The starting design was a nanobody modelled against a PilZ domain-containing protein from Pseudomonadota, with all three CDRs resting on a patch of strands and loops.

Target sequence: MSTPYPNLKPVLVELRLDEVDSRGGAVAEMIASTARPMALSISPELMWYGFVLNDRGITRITPGTRAHCTISFINHDGAKEVFPCGRVAAFGDGSSTKGLIRIIRFD

Starting design: QLQLVESGGGLVQAGGSMRLSCAASGFGFYSIYGWHRQAPGKQRELVAKIFLDATYYDDSVKGRFTISRDNTKNTVYLQMNSLKVEDTAVYYCAAYLFSSLGFTRYWGQGTQVTVSS

Structure prediction before any mutation:
Amino acid sequence: MSTPYPNLKPVLVELRLDEVDSRGGAVAEMIASTARPMALSISPELMWYGFVLNDRGITRITPGTRAHCTISFINHDGAKEVFPCGRVAAFGDGSSTKGLIRIIRFD
Amino acid sequence: QLQLVESGGGLVQAGGSMRLSCAASGFGFYSIYGWHRQAPGKQRELVAKIFLDATYYDDSVKGRFTISRDNTKNTVYLQMNSLKVEDTAVYYCAAYLFSSLGFTRYWGQGTQVTVSS
Repeated sequence: MSTPYPNLKPVLVELRLDEVDSRGGAVAEMIASTARPMALSISPELMWYGFVLNDRGITRITPGTRAHCTISFINHDGAKEVFPCGRVAAFGDGSSTKGLIRIIRFD
Repeated sequence: QLQLVESGGGLVQAGGSMRLSCAASGFGFYSIYGWHRQAPGKQRELVAKIFLDATYYDDSVKGRFTISRDNTKNTVYLQMNSLKVEDTAVYYCAAYLFSSLGFTRYWGQGTQVTVSS
């Protein structure tokens, strides 16, 4: 029933995790307890927005797969301003991009 | 080898349209592209950026310019409509690659756009 980060606000996304990152390296499993990805906004500035996997049923995502899942941005209000519903954003660890999120709904 | 090559500039009357192209070589799917311009005696300024389906425009060009990307051709475009004399500048294609240290910016050689009244 509970999510891994119950005090953070949920965002429903479609998340696609690549097998190979933008630098050619193998992508590791995304594990809710340890993953600290960041989504990139180009508007108004190039800015990274940190988020966590925060889903009741999905606590890890395997490279090469796609999942509808719940995430939470660390800065929820800031992210809501720059990632409108339908927006596709790349995410990674700040040194490489390893996947895409498509914003479905801020809750 | 990373390379950006602009084309499509030239002379155009005010109120006219022009399309700039930027052929990108060696840049990947996750590259951010932009157009900047530099008028004589002025600082180079951002015109537009594109990343995936997200775009950003300087207020001076909103509604008149459209940035787009053809992923199959690795080409970025700037469609410029309702051109004004103040749009006269050298236009530069830019690409941004990110790393743990921030973004590295790569420039093309530029293409001149001259808008006559």

In CDR1, Y30 hydrogen-bonded to target D18. In CDR2, F51 lay on target L40, I42 and A90, while CDR3 covered target L46, W48 and S95 to T97. None of these binders was made or assayed, so all structures and binding effects are predictions. Each variant was built on and compared with the working design, the best one up to that point. Residues not marked as the target's are the binder's.

The first variant combined K to M at position 49, D to V at 53, Y to V at 56 and F to M at 103. K49 had hydrogen-bonded to the target backbone at I42 and P44, and D53 had grazed target G86 to V88. Y56 had rested on target S43 and P44, and F103 on target L40 and L46. With these replacements, binding was predicted to be poorer. No reliable pose emerged. Methionine cannot donate lysine's hydrogen bonds, but that was only one possible cause.

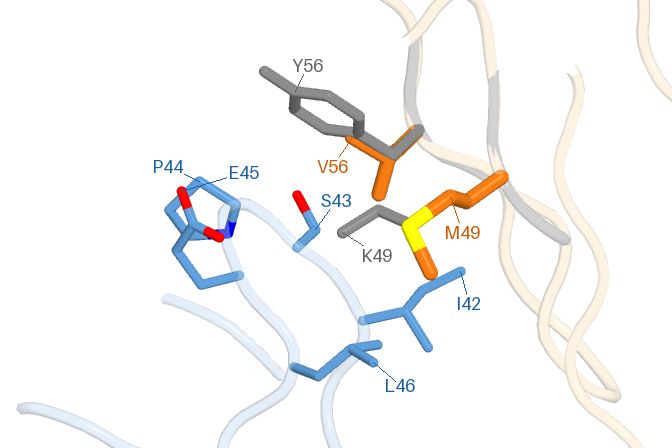
K to M at position 49 and Y to V at 56, overlaid on the earlier pose near target I42 to L46, with old side chains gray, new ones orange and target residues blue. Dashes in these pictures mark polar contacts in a single prediction; a bond that most other predictions lack is treated as absent in the text.

F to I at position 98 replaced a ring lying against target W48, S95, S96 and T97. The modelled interface was plausibly more stable, and this became the working design. I98 kept target W48 and S95, suggesting that a compact side chain fitted this loop better despite touching less of it.

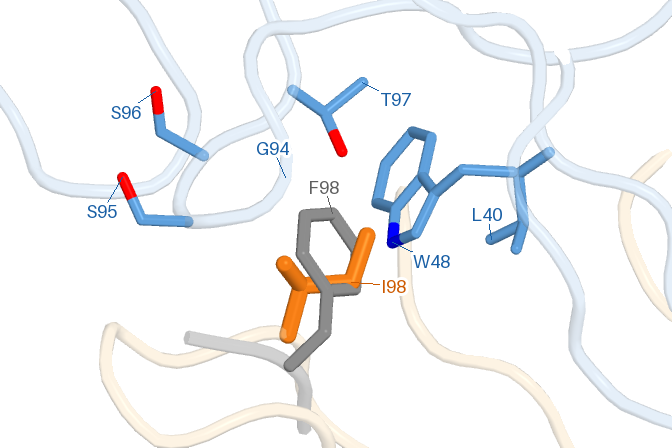
F to I at position 98, beside target W48 and G94 to T97.

Next came F to K at position 29, S to T at 31, I to V at 32 and I to G at 50. F29 had skimmed target R16 and L100, and S31 had no lasting contact. I32 had met target L40, I42 and L46, while I50 just reached target I42. The binder was expected to bind more tightly, and all four replacements were carried forward. K29 formed a salt bridge with target D18, V32 stayed on target I42, and F51 exchanged target L40 for A89 and L100. The new charge pair may have helped, though no replacement was tried alone.

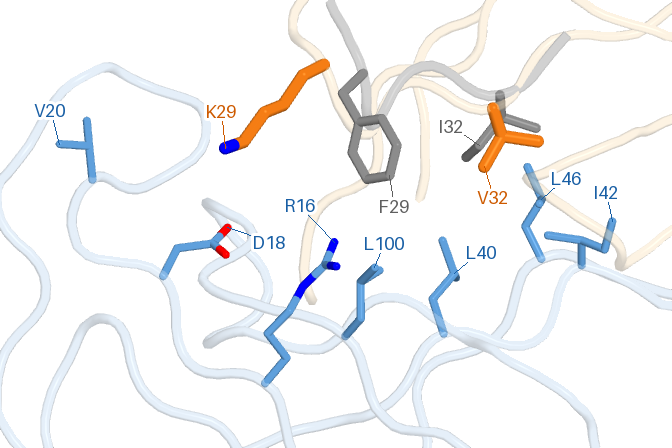
I to V at position 32 and F to K at 29, with target D18, L40, I42 and L46.

D to L at position 53 changed a residue lightly touching target G86 and V88. Predicted binding was much poorer. L53 only brushed target V88, and F51 lost target L100. Leucine probably left a greasy group exposed where aspartate had been comfortable in water.

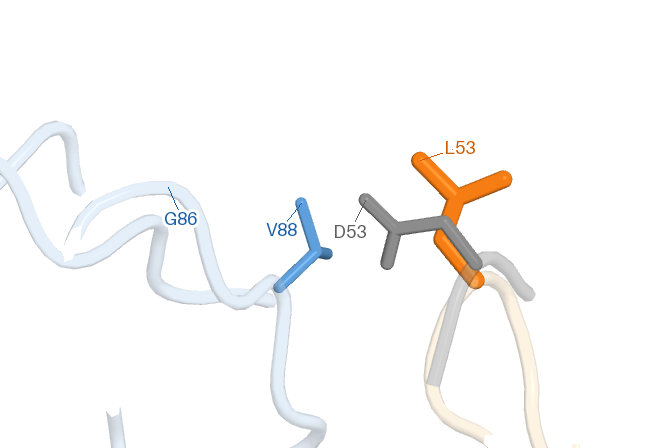
D to L at position 53, near target G86 and V88.

R to T at position 105 altered a CDR3 residue with no persistent target contact. The computed interface was plausibly far more stable, and the replacement joined the working design. T105 also stayed clear of the target, although Y30 regained target A90 and I98 reached target S96. These small shifts did not explain so large a gain.

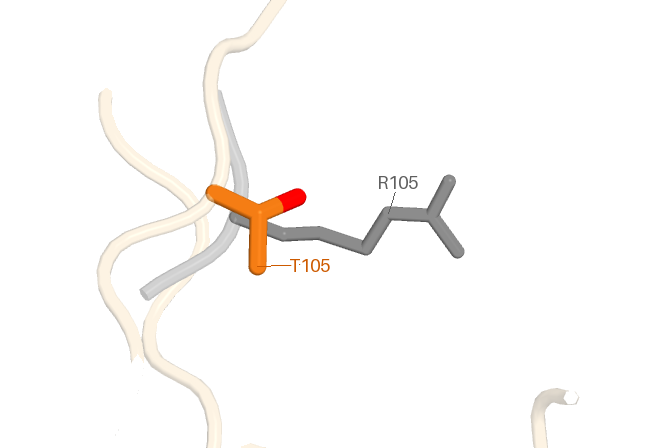
R to T at position 105, with no target residue near enough to draw.

Another variant joined G to N at position 28, K to H at 29, F to E at 51 and Y to V at 96. G28 had grazed target S22, and K29 had bonded with target D18, V20 and T97. F51 had covered target I42, A89, A90 and L100, and Y96 had leaned on target L46. The binder was expected to bind far less tightly. It could not be placed with confidence. A charge on the hydrophobic patch was one likely cause among several.

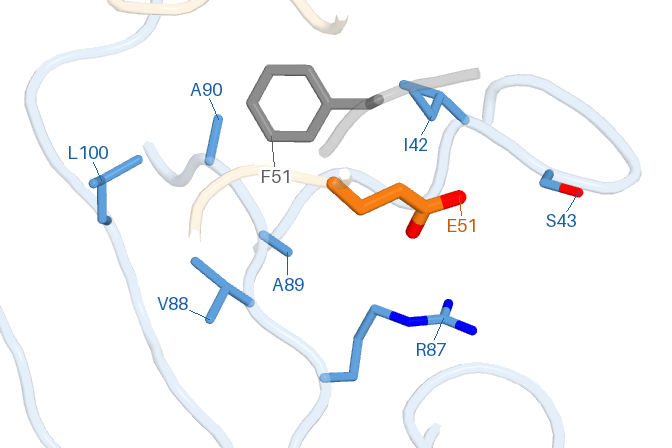
F to E at position 51, among target I42, A89, A90 and L100.

K to A at position 29 came with Y to G at 30, L to Y at 52 and F to Y at 103. K29 and Y30 had both held target D18, with Y30 also spanning target A90, T97, G99 and L100. L52 had met target V88, and F103 target L40, L46 and W48. Binding was predicted to be much poorer. A29 and G30 made little or no contact, Y103 kept only target L46, and Y52 added target L100. The losses apparently outweighed even a new salt bridge between D53 and target R87.

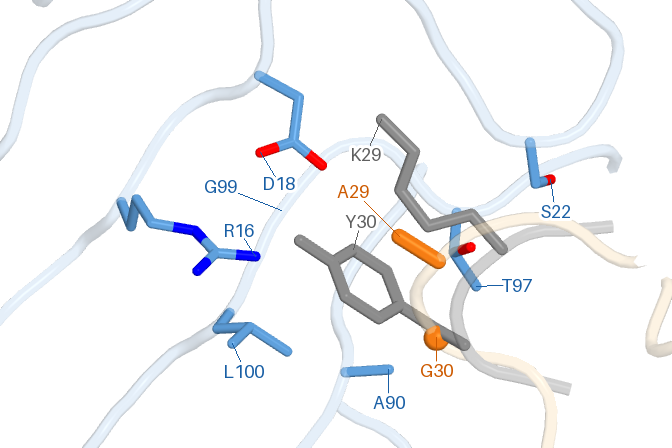
Y to G at position 30 and K to A at 29, near target D18, A90 and T97.

A to I at position 54 enlarged a side chain nestled against target I42 and R87. The modelled interface was plausibly much less stable. I54 kept both neighbours, but Y56 came off target S43 and P44, suggesting that the bulk disturbed the seating of CDR2.

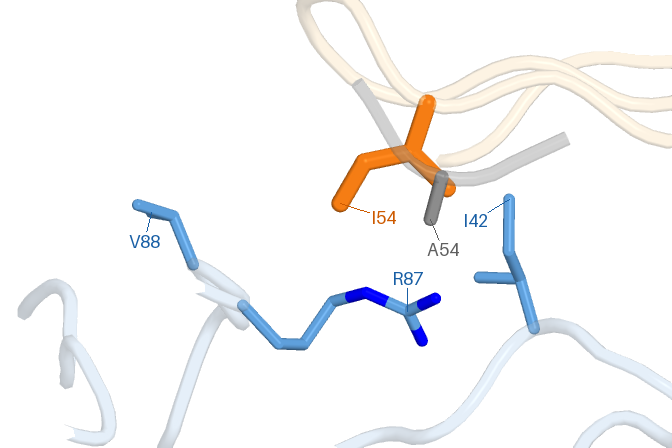
A to I at position 54, beside target I42, R87 and V88.

F to E at position 51, this time alone, removed the ring covering target I42, A89, A90 and L100. The binder was expected to bind far less tightly. No dependable pose was found, probably because burying a carboxylate among nonpolar side chains is costly. This replacement could therefore have sufficed to spoil the earlier combination containing it.

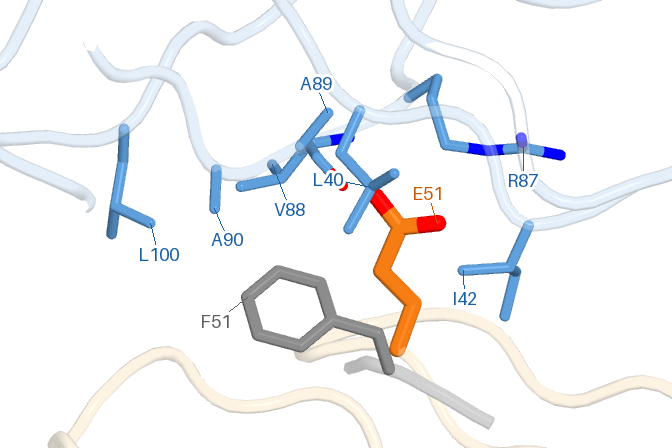
F to E at position 51, with target L40, I42, A90 and L100.

Y to D at position 30 replaced the tyrosine that hydrogen-bonded to target D18 and lay across target A90, T97, G99 and L100. Predicted binding was poorer. D30 hydrogen-bonded to target S22 and still touched target T97, but K29 lost its salt bridge. Lost ring packing and an acid placed near target D18 may both have counted.

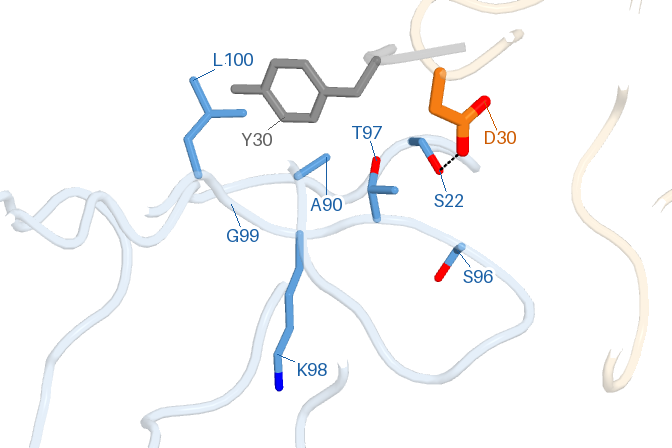
Y to D at position 30, near target S22, T97 and L100.

G to S at position 28 was combined with K to R at 29, Y to L at 30 and F to Y at 103. G28 had skimmed target S22, K29 and Y30 had held target D18, and F103 had covered target L40, L46 and W48. The computed interface was plausibly far less stable. S28 settled on target S22, and R29 kept the salt bridge but approached the like-charged target R16. L30 met target T97, K98 and L100 without tyrosine's hydrogen bond, and Y103 again kept only target L46. Repulsion and lost contacts may have acted together.

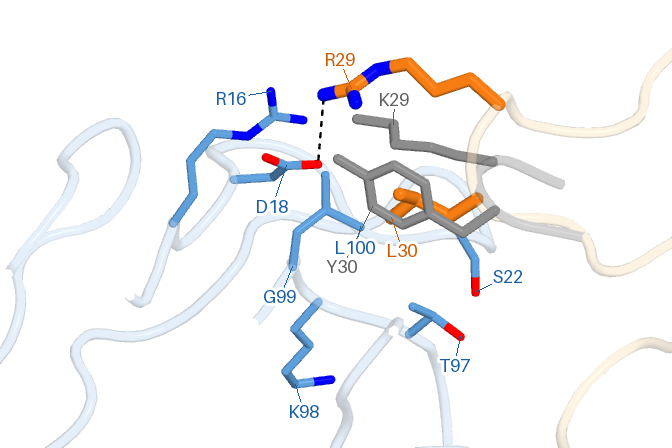
Y to L at position 30 and K to R at 29, with target R16, D18 and T97 to L100.

G to H at position 28, K to R at 29, Y to R at 30 and F to D at 51 were made together. The old CDR1 residues had grazed target S22 and bonded with target D18, while F51 had covered the patch around target A90. The binder was expected to bind much less tightly. Its placement was uncertain, but an acid at position 51 was again a reasonable suspect.

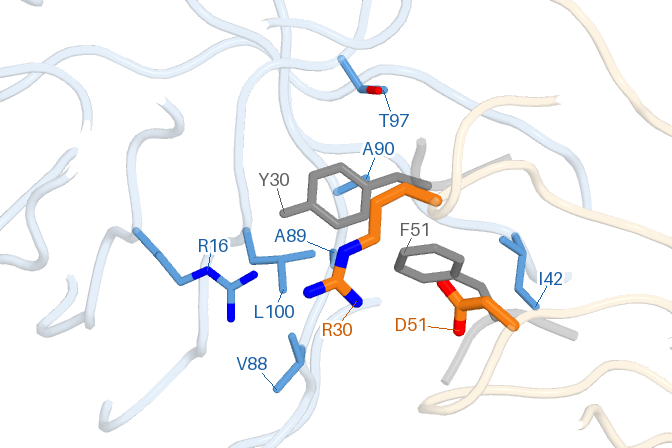
Y to R at position 30 and F to D at 51, overlaid on the earlier pose near target R16, I42, A90 and L100.

Y to R at position 96 changed a ring resting on target L46. Binding was predicted to be far poorer. R96 still reached that leucine, but K49 lost its hydrogen bond to the target backbone at P44. A charged side chain was presumably a poor partner for this nonpolar spot.

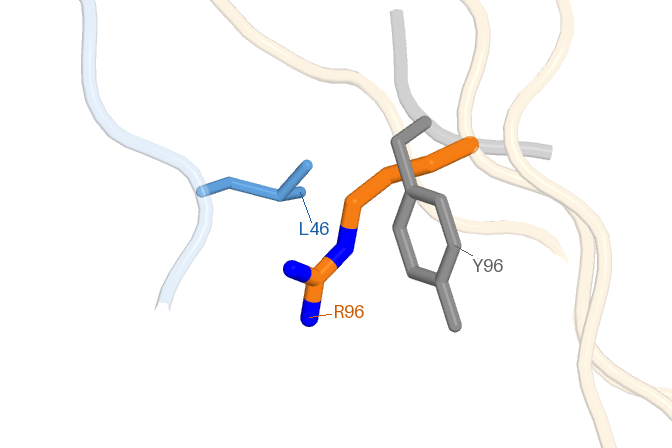
Y to R at position 96, beside target L46.

A to Y at position 54 put a ring where a methyl group had met target I42 and R87. The modelled interface was plausibly much less stable. Y54 kept both contacts and added a hydrogen bond to target S43, so the contacts did not explain the result. Crowding was a possibility.

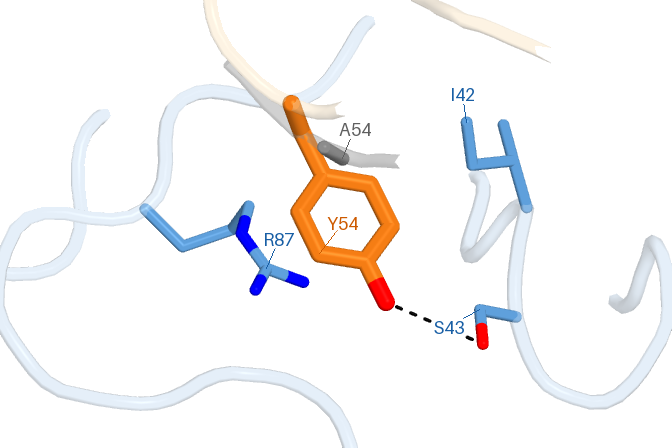
A to Y at position 54, with target I42, S43 and R87.

A to V at position 54 was a smaller enlargement of the same alanine against target I42 and R87. The binder was expected to bind far less tightly. V54 retained those neighbours, and I98 lost target S96. Taken with isoleucine and tyrosine, this suggested that the site had little room beyond a methyl group.

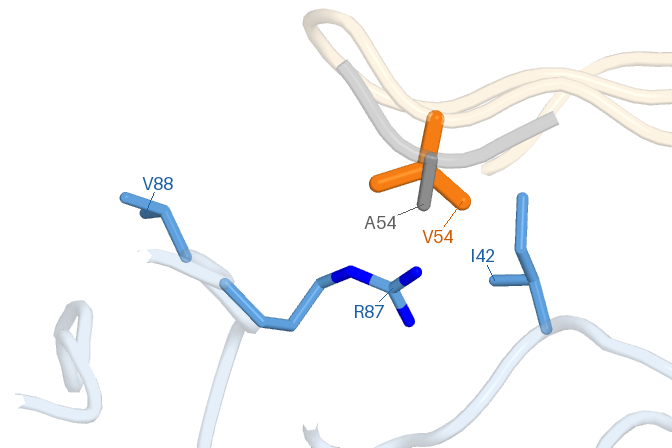
A to V at position 54, near target I42, R87 and V88.

F to V at position 51 shortened the side chain spanning target I42, A89, A90 and L100. Predicted binding was poorer. V51 reached only target I42, while L52 picked up target A89 and L100. The penalty was milder than with glutamate, suggesting that both nonpolar character and reach mattered.

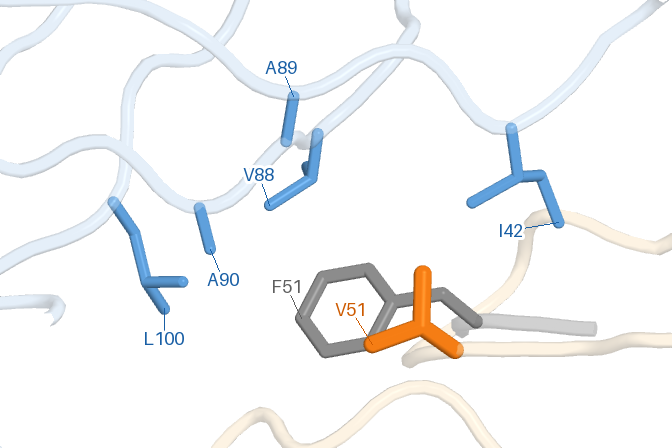
F to V at position 51, among target I42, A89, A90 and L100.

I to S at position 98 changed the residue lying against target W48, S95 and S96. The computed interface was plausibly about as stable as before, and the working design kept isoleucine. S98 still touched target W48 and hydrogen-bonded to the target backbone at G94, perhaps offsetting the lost packing.

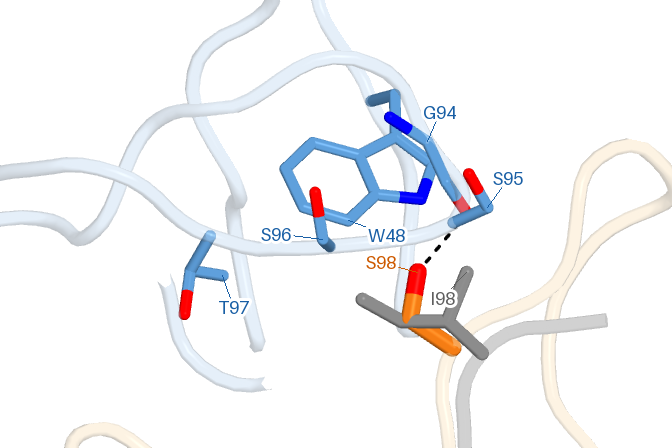
I to S at position 98, beside target W48 and G94 to T97.

The best design overall carried F to K at position 29, S to T at 31, I to V at 32, I to G at 50, F to I at 98 and R to T at 105. Its interface was modelled with confidence, and its predicted binding was far better than that of the start.

Final design: QLQLVESGGGLVQAGGSMRLSCAASGFGKYTVYGWHRQAPGKQRELVAKGFLDATYYDDSVKGRFTISRDNTKNTVYLQMNSLKVEDTAVYYCAAYLISSLGFTTYWGQGTQVTVSS

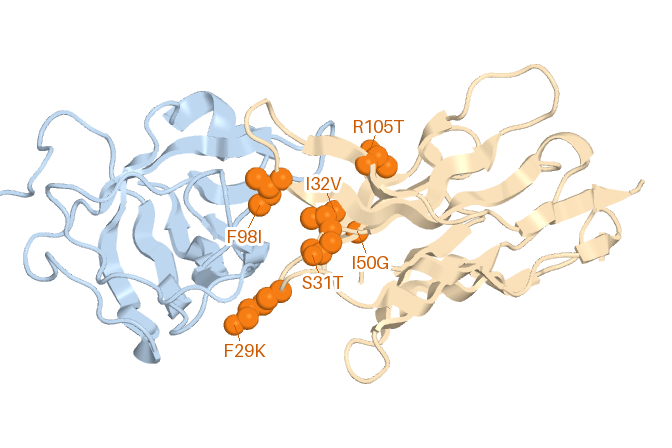
The final complex, with the target pale blue, the binder pale orange and side chains differing from the start as orange spheres.

For this target, the predictions favored a large nonpolar ring at binder position 51, covering target I42, A89, A90 and L100, with lysine at 29 and tyrosine at 30 engaging target D18. The favored design also kept K49 and Y56 along the target's I42 to P44 loop, and V32, Y96 and F103 around target L46, though of these only Y96 was varied alone. Position 54 did best as alanine, and position 98 accepted isoleucine or serine. Threonine was much preferred to arginine at 105, for reasons that remained unclear. The predictions argued against acids at 30 or 51, a shorter side chain at 51, leucine at 53, added bulk at 54 and arginine at 96.